Substitutions in a nanobody against a pyrimidine/purine nucleoside phosphorylase

The target was the pyrimidine/purine nucleoside phosphorylase from Synergistales: MSEFINSVDVKVKVNIYCDGKVQSRTLRYPDGKTQTLGVYLPGEFEFHSDGPEKVVMTAGAVEVLFPGDKGWRLVETGGCYDVPANTVFKVRCSEISEYICDFL

The starting binder was a 119-residue nanobody (VHH): QLQLQESGPGLVKPSETLSLTCTVSGGSVTDSYYAWGWIRQPPGKGLEWIGHIDADGSTKYEPSLENRVTISVDTSKNQFSLKLSSVTAADTAVYYCAREHLWGGSIHRGQGTLVTVSS

Modelled complex:
Amino acid sequence: MSEFINSVDVKVKVNIYCDGKVQSRTLRYPDGKTQTLGVYLPGEFEFHSDGPEKVVMTAGAVEVLFPGDKGWRLVETGGCYDVPANTVFKVRCSEISEYICDFL
Amino acid sequence: QLQLQESGPGLVKPSETLSLTCTVSGGSVTDSYYAWGWIRQPPGKGLEWIGHIDADGSTKYEPSLENRVTISVDTSKNQFSLKLSSVTAADTAVYYCAREHLWGGSIHRGQGTLVTVSS
């Protein structure tokens, strides 16, 4: 993964959720694709996906819980998780963690 | 600070319409950063997203439900509502209203209300 992303629009307004514990910055590519670069502070969070997503962990680690899962699944730096469209799921972490989210 | 409170009948007869209202305090249904939605949990199953409505009045519904679902907003009462028509026993669930952040999809759910579909 490159240290720098080039030739993208960066949305000036930051996305802040969960009382500041989740923060992300939106990037838009020339072809119209969007991506967010984000941070989880320690906590437990619930999300709904509009469309399918792929999330890559770039620092720290999270656990994820999807509908039907029997337990939390650990995703470490370098790992990823896929989110189906229209899905309610949970993410938790005990350390500051960083991610890249692609909207597919 | 944000509080979401579900209200409506806990018992609905088959073939009738399930109708719930969510009252919002500590926030506004007109806030363009959010969509206002409904989620349910049938007995022994995971959470199922039903749909949402944004500040522009645009709706999006779970495809398997979309021909039976209407979500609407009453800005004067700071409320939004769910109508689910032609219910069967399969629609028995705990129903939650929720605020969804449009950019990141984060959810704040209410406490939930059980709706039983039974003759």

Residues are numbered sequentially along each chain, not by an antibody scheme. All structures and outcomes here were computed, so the effects are plausible predictions that no experiment has checked.

The site centred on the target strand holding E46, F47 and H48. The binder's CDR3 lay along it, with backbone hydrogen bonds from G105 to target H48 and from I107 to target E46. Elsewhere in CDR3, E100 hydrogen-bonded to target H48, H101 and S106 rested against target Y17, and W103 met target N15. In the binder's framework, I39, L47 and W49 gathered around target V88, and R109 formed a salt bridge with target E46. Y33 in CDR1 touched target K13, while K60 in CDR2 paired with D50 in a target loop.

The first mutant, G105Q, was predicted to bind worse than the starting design. The glycine had bonded to the backbone of target H48, and with glutamine the binder could not be placed reliably. A side chain may be hard to accommodate where the backbones meet.

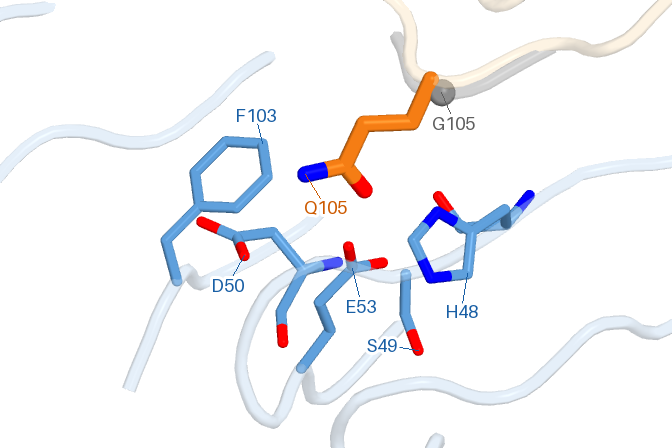
G105Q near target H48, S49 and D50, with the old side chain gray, the new one orange and target residues blue. Dashes in these pictures mark polar contacts in a single prediction; the text counts only contacts that most of the models share.

Y33I, K60L and I107Y together were expected to give a far weaker binder. Leucine removed the charge that had paired with target D50, and tyrosine added bulk where I107 had fitted against target E46, F47, H48 and V88. No dependable pose emerged to show which mattered.

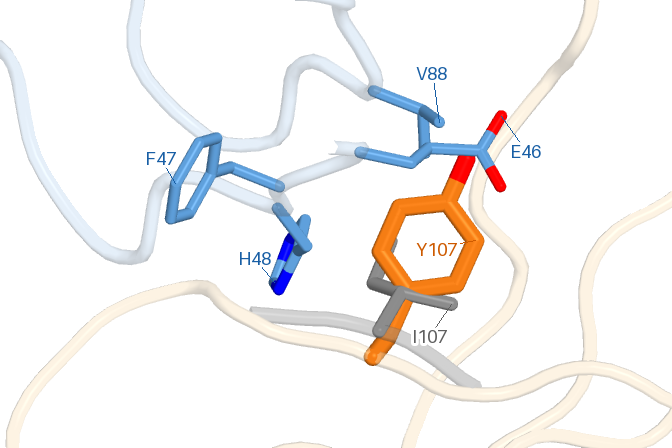
I107Y, laid onto the earlier design's pose, beside target E46, F47, H48 and V88.

A mutant combining Y33F, W103E and I107E was also predicted to bind far worse, and its placement was uncertain. Acids replaced the side chains lying against target N15 and around target F47 and V88. Burying a charge at binder position 107 could be costly, though that substitution was not isolated.

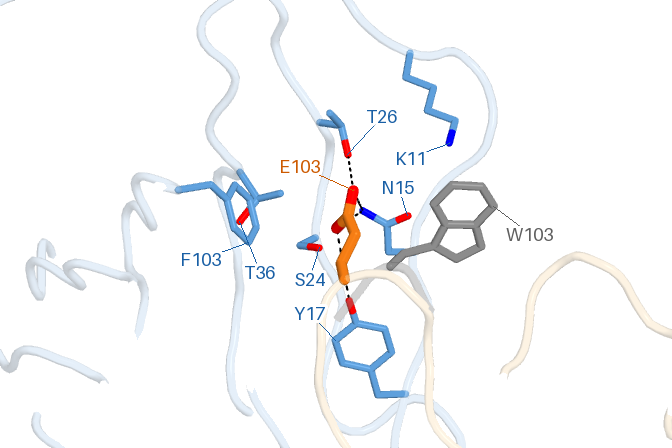
W103E with target K11, N15 and Y17.

With K60R, E100Q and S106I, predicted binding was again far worse. The original residues had engaged target D50, H48 and the Y17 and F47 rings, respectively. The model settled on no clear arrangement, leaving the cause unresolved.

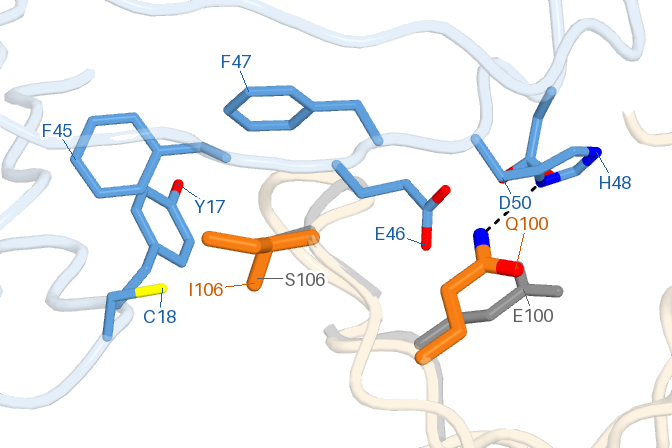
S106I and E100Q among target Y17, F47, H48 and D50.

E100K, H101M and G104R, all in CDR3, were expected to make a far stronger binder, which became the running best. K100 kept the hydrogen bond to target H48 and added a salt bridge with target D50, plausibly turning repulsion between acids into attraction. M101 lay against target Y17 as histidine had, and R104 packed and hydrogen-bonded there, where glycine had only grazed. Binder E62 gained a hydrogen bond to target N86, while binder Y33 and K60 largely withdrew from the target. This mutant alone could not apportion the credit.

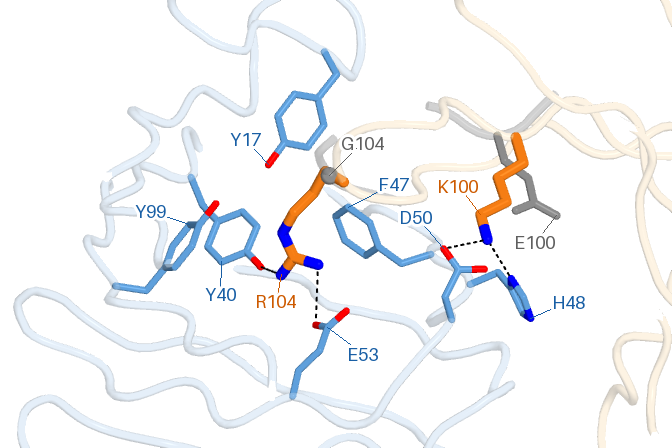
G104R and E100K with target Y17, H48 and D50.

Made on that new background, K60N, K100Q and G105M were predicted to bind far worse. K60 had by then only brushed target D50, but K100Q removed the charge facing that acid and G105M replaced the glycine beside target H48. Either could have contributed, though there was no trustworthy pose to examine.

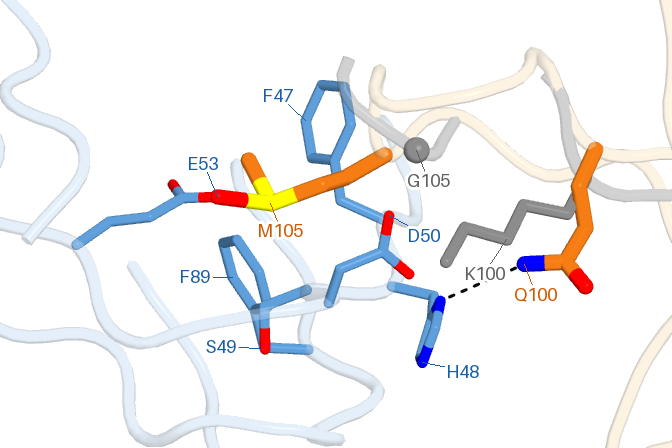
G105M and K100Q near target F47, H48 and D50.

The mutant with G105K, S106T and I107L was expected to be a far weaker binder than the running best. It altered the whole segment paired with target E46 to H48, and no convincing complex formed. Threonine and leucine were modest changes, but their effects could not be separated from the loss of glycine.

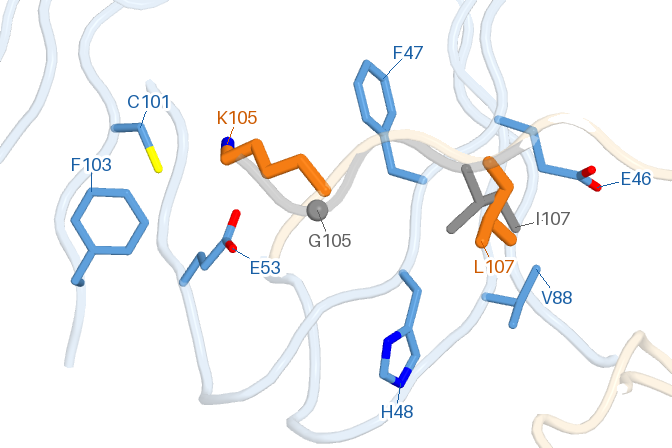
G105K and I107L beside target E46, F47, H48 and V88.

Pairing H52Q in CDR2 with G105I also made predicted binding far worse. H52 had made only glancing contact with target H48 and D50, so the glycine was the likelier cause, although the mutant's position on the target remained uncertain.

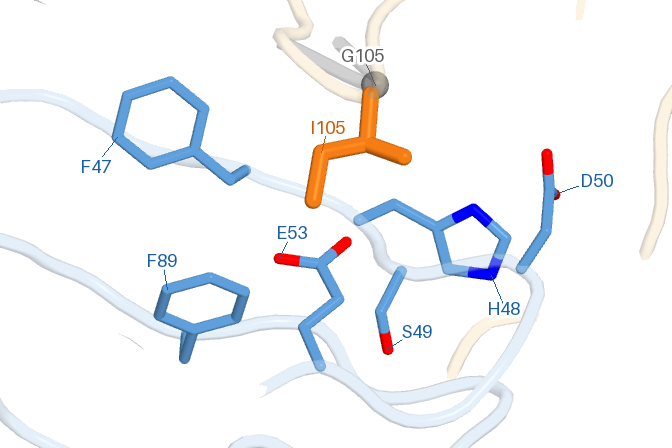
G105I with target F47, H48 and D50.

W103I alone was predicted to bind about as well as the running best and was not kept. The tryptophan no longer had a consistent contact in this background. Isoleucine reached target N15, but a nonpolar contact with that polar side chain apparently added little.

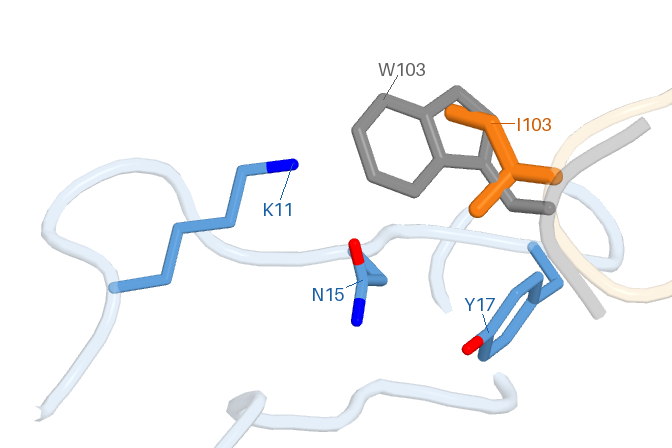
W103I near target K11, N15 and Y17.

At the same position, W103E was expected to give a stronger binder and was carried forward. In place of the unengaged tryptophan, glutamate formed a salt bridge with target K11, suggesting that an acid suited this polar edge better than a hydrophobic group. Its earlier appearance with Y33F and I107E, on the starting design, had given no sign of this.

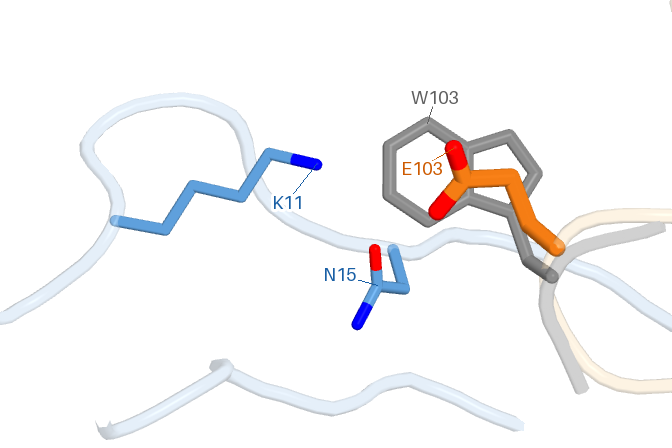
W103E with target K11 and N15.

E103V with R104N was predicted to bind worse. Valine exchanged the salt bridge to target K11 for packing against target N15 and Y17. Asparagine touched target Y17 and F47 but lacked arginine's hydrogen bond to the tyrosine. The new packing seemingly did not repay the lost polar interactions.

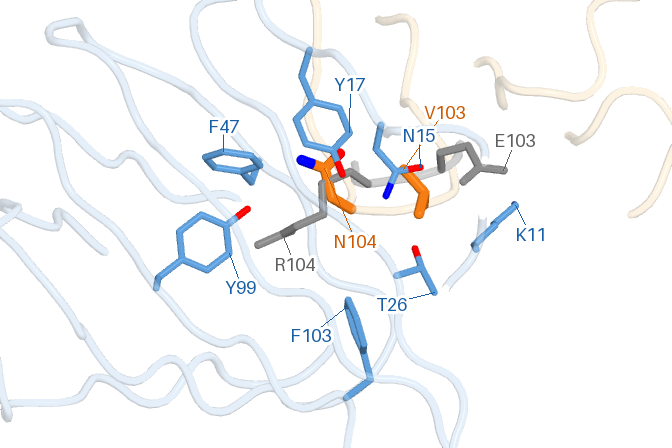
R104N and E103V among target K11, N15, Y17 and F47.

L102V left predicted binding essentially unchanged, and the running best stood. Neither leucine nor the smaller valine held a lasting contact with the target from this CDR3 position.

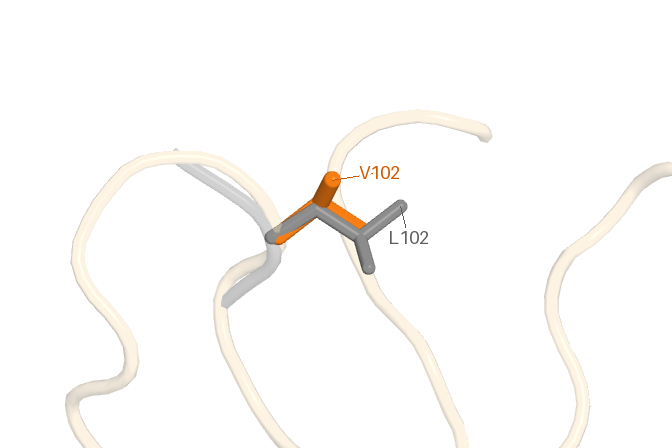
L102V, with no target residue close enough to be drawn.

Y33F, K100F and R104M were expected to yield a far weaker binder. F33 made no persistent contact. F100 lay against target H48 but could neither hydrogen-bond to it nor pair with target D50, and M104 spread over target N15, Y17 and T36 without arginine's hydrogen bond. The links from binder E62 to target N86 and binder E103 to target K11 also disappeared. Hydrophobic contact appeared to be a poor substitute for this polar network.

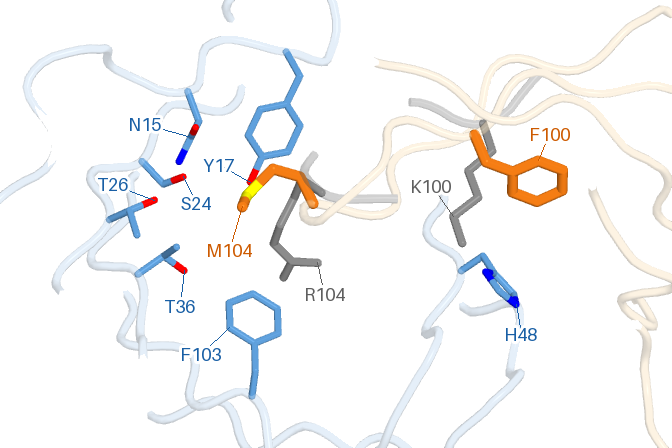
R104M and K100F with target N15, Y17, T36 and H48.

The mutant carrying Y33K and L102V was predicted to bind better and became the running best. Since L102V alone had been neutral, Y33K was the likely contributor, but the contacts did not explain the gain. Tyrosine had only skimmed target K13, neither new residue steadily touched the target, and binder E103 lost its salt bridge to target K11.

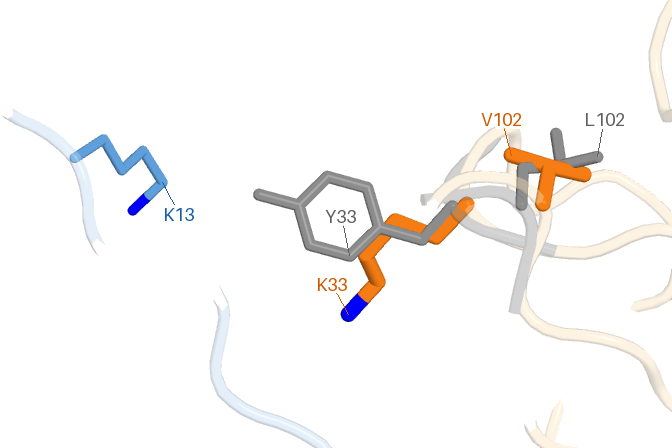
Y33K and L102V with target K13.

Restoring glycine with R104G was expected to leave binding about the same, and arginine was retained. In the running best, R104 hydrogen-bonded to target N15 and T26 and lay against target N15 and Y17, whereas glycine scarcely reached the surface. Those contacts thus seemed dispensable, hinting that the earlier large gain owed more to E100K or H101M.

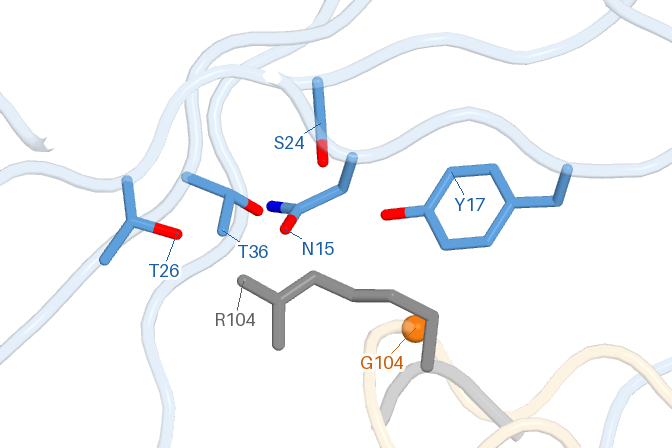
R104G near target N15, Y17 and T26.

S106R was predicted to bind far worse. Arginine kept serine's contact with target F47 and extended to target C18, while binder R104 lost its hydrogen bond to target T26. That loss seemed insufficient, given the tolerance of R104G. More plausibly, a long charged side chain fitted poorly in the middle of the paired segment.

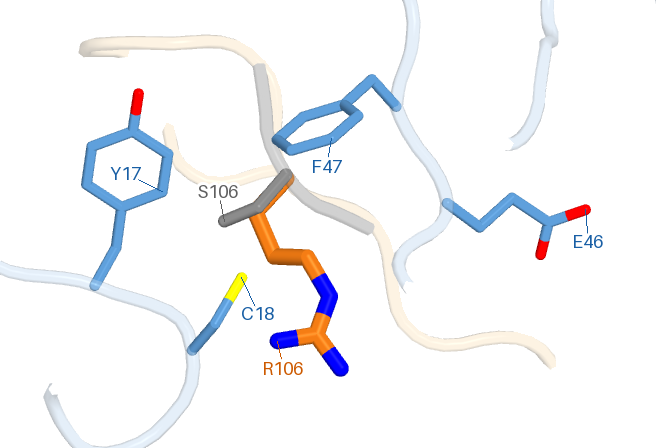
S106R beside target Y17, C18 and F47.

On its own, G105I was expected to make a far weaker binder. The backbone bond to target H48 survived and isoleucine added packing against target F47 and H48. Binder S106 gained contact with target Y17, and binder R104 lost its bond to target T26. These shifts did not account for so large a drop, but every replacement of G105 had accompanied a setback, suggesting that the loop needed glycine's small size or backbone freedom.

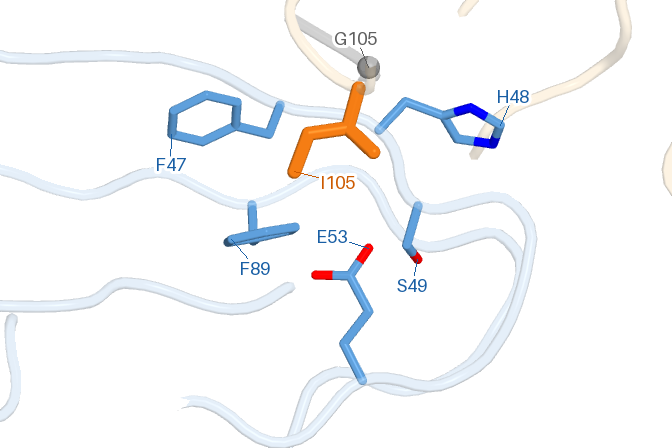
G105I beside target F47, H48 and S49.

The R104P mutant was predicted to bind worse. Proline still touched target Y17 but gave up the hydrogen bonds to target N15 and T26. Glycine had shed those without penalty, so proline's constrained backbone was the more likely problem.

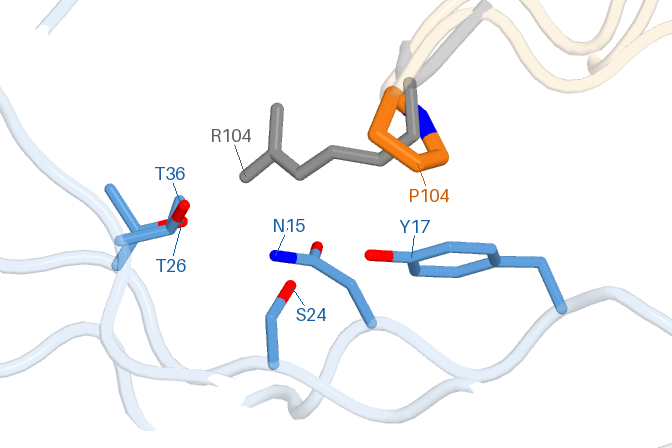
R104P with target N15, Y17 and T26.

K100R combined with I107Y was expected to be a far weaker binder. Arginine kept lysine's interactions with target H48 and D50 and added a bond to the histidine's backbone. Tyrosine kept the backbone bond to target E46 but traded packing on target F47 for H48 and V88. Binder K60 replaced E62 as the partner of target N86, and binder R104 lost its bond to target T26. The larger side chains may have shifted the interface, though neither was tested alone.

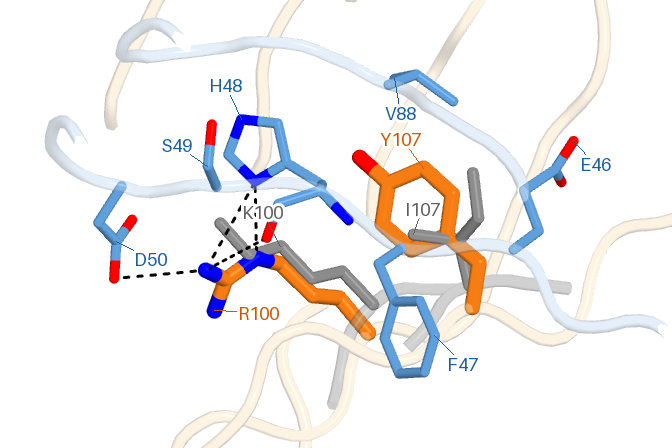
I107Y and K100R among target E46, F47, H48, D50 and V88.

The best design overall carried Y33K, E100K, H101M, L102V, W103E and G104R, and was predicted to bind far better than the start, with a confidently modelled interface: QLQLQESGPGLVKPSETLSLTCTVSGGSVTDSKYAWGWIRQPPGKGLEWIGHIDADGSTKYEPSLENRVTISVDTSKNQFSLKLSSVTAADTAVYYCARKMVERGSIHRGQGTLVTVSS

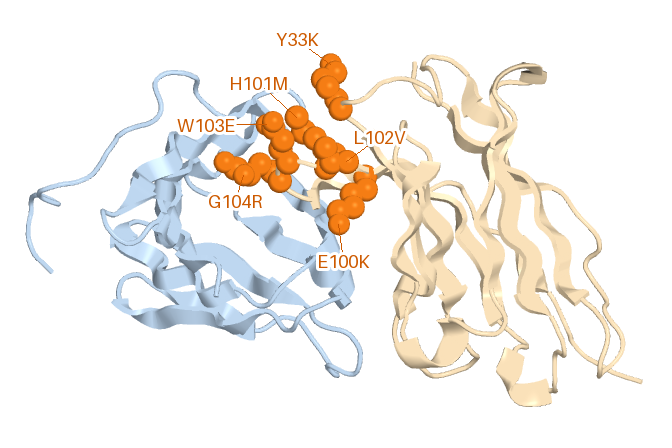
The whole final complex, with the target pale blue, the binder pale orange and side chains that differ from the start as orange spheres.

The predictions favored a binder whose CDR3 paired backbone to backbone with target E46 to H48, using glycine at 105, a small serine at 106 and isoleucine at 107. They also favored lysine at 100, reaching target H48 and D50, together with methionine at 101 against target Y17, though the evidence for positions 100, 101 and 107 came only from combined substitutions. The framework supplied hydrophobic I39, L47 and W49 around target V88, E62 at target N86 and R109 at target E46, none of which was varied. At the binder's margins, glutamate at 103 and probably lysine at 33 helped without lasting contacts, while 102 accepted leucine or valine and 104 arginine or glycine.

The predictions argued against a side chain at binder position 105, arginine at 106 and proline at 104, and less directly against replacing K100 or I107. Added contacts were an unreliable guide on this target, where modelled binding was best served by keeping the paired segment intact and matching the charges around it.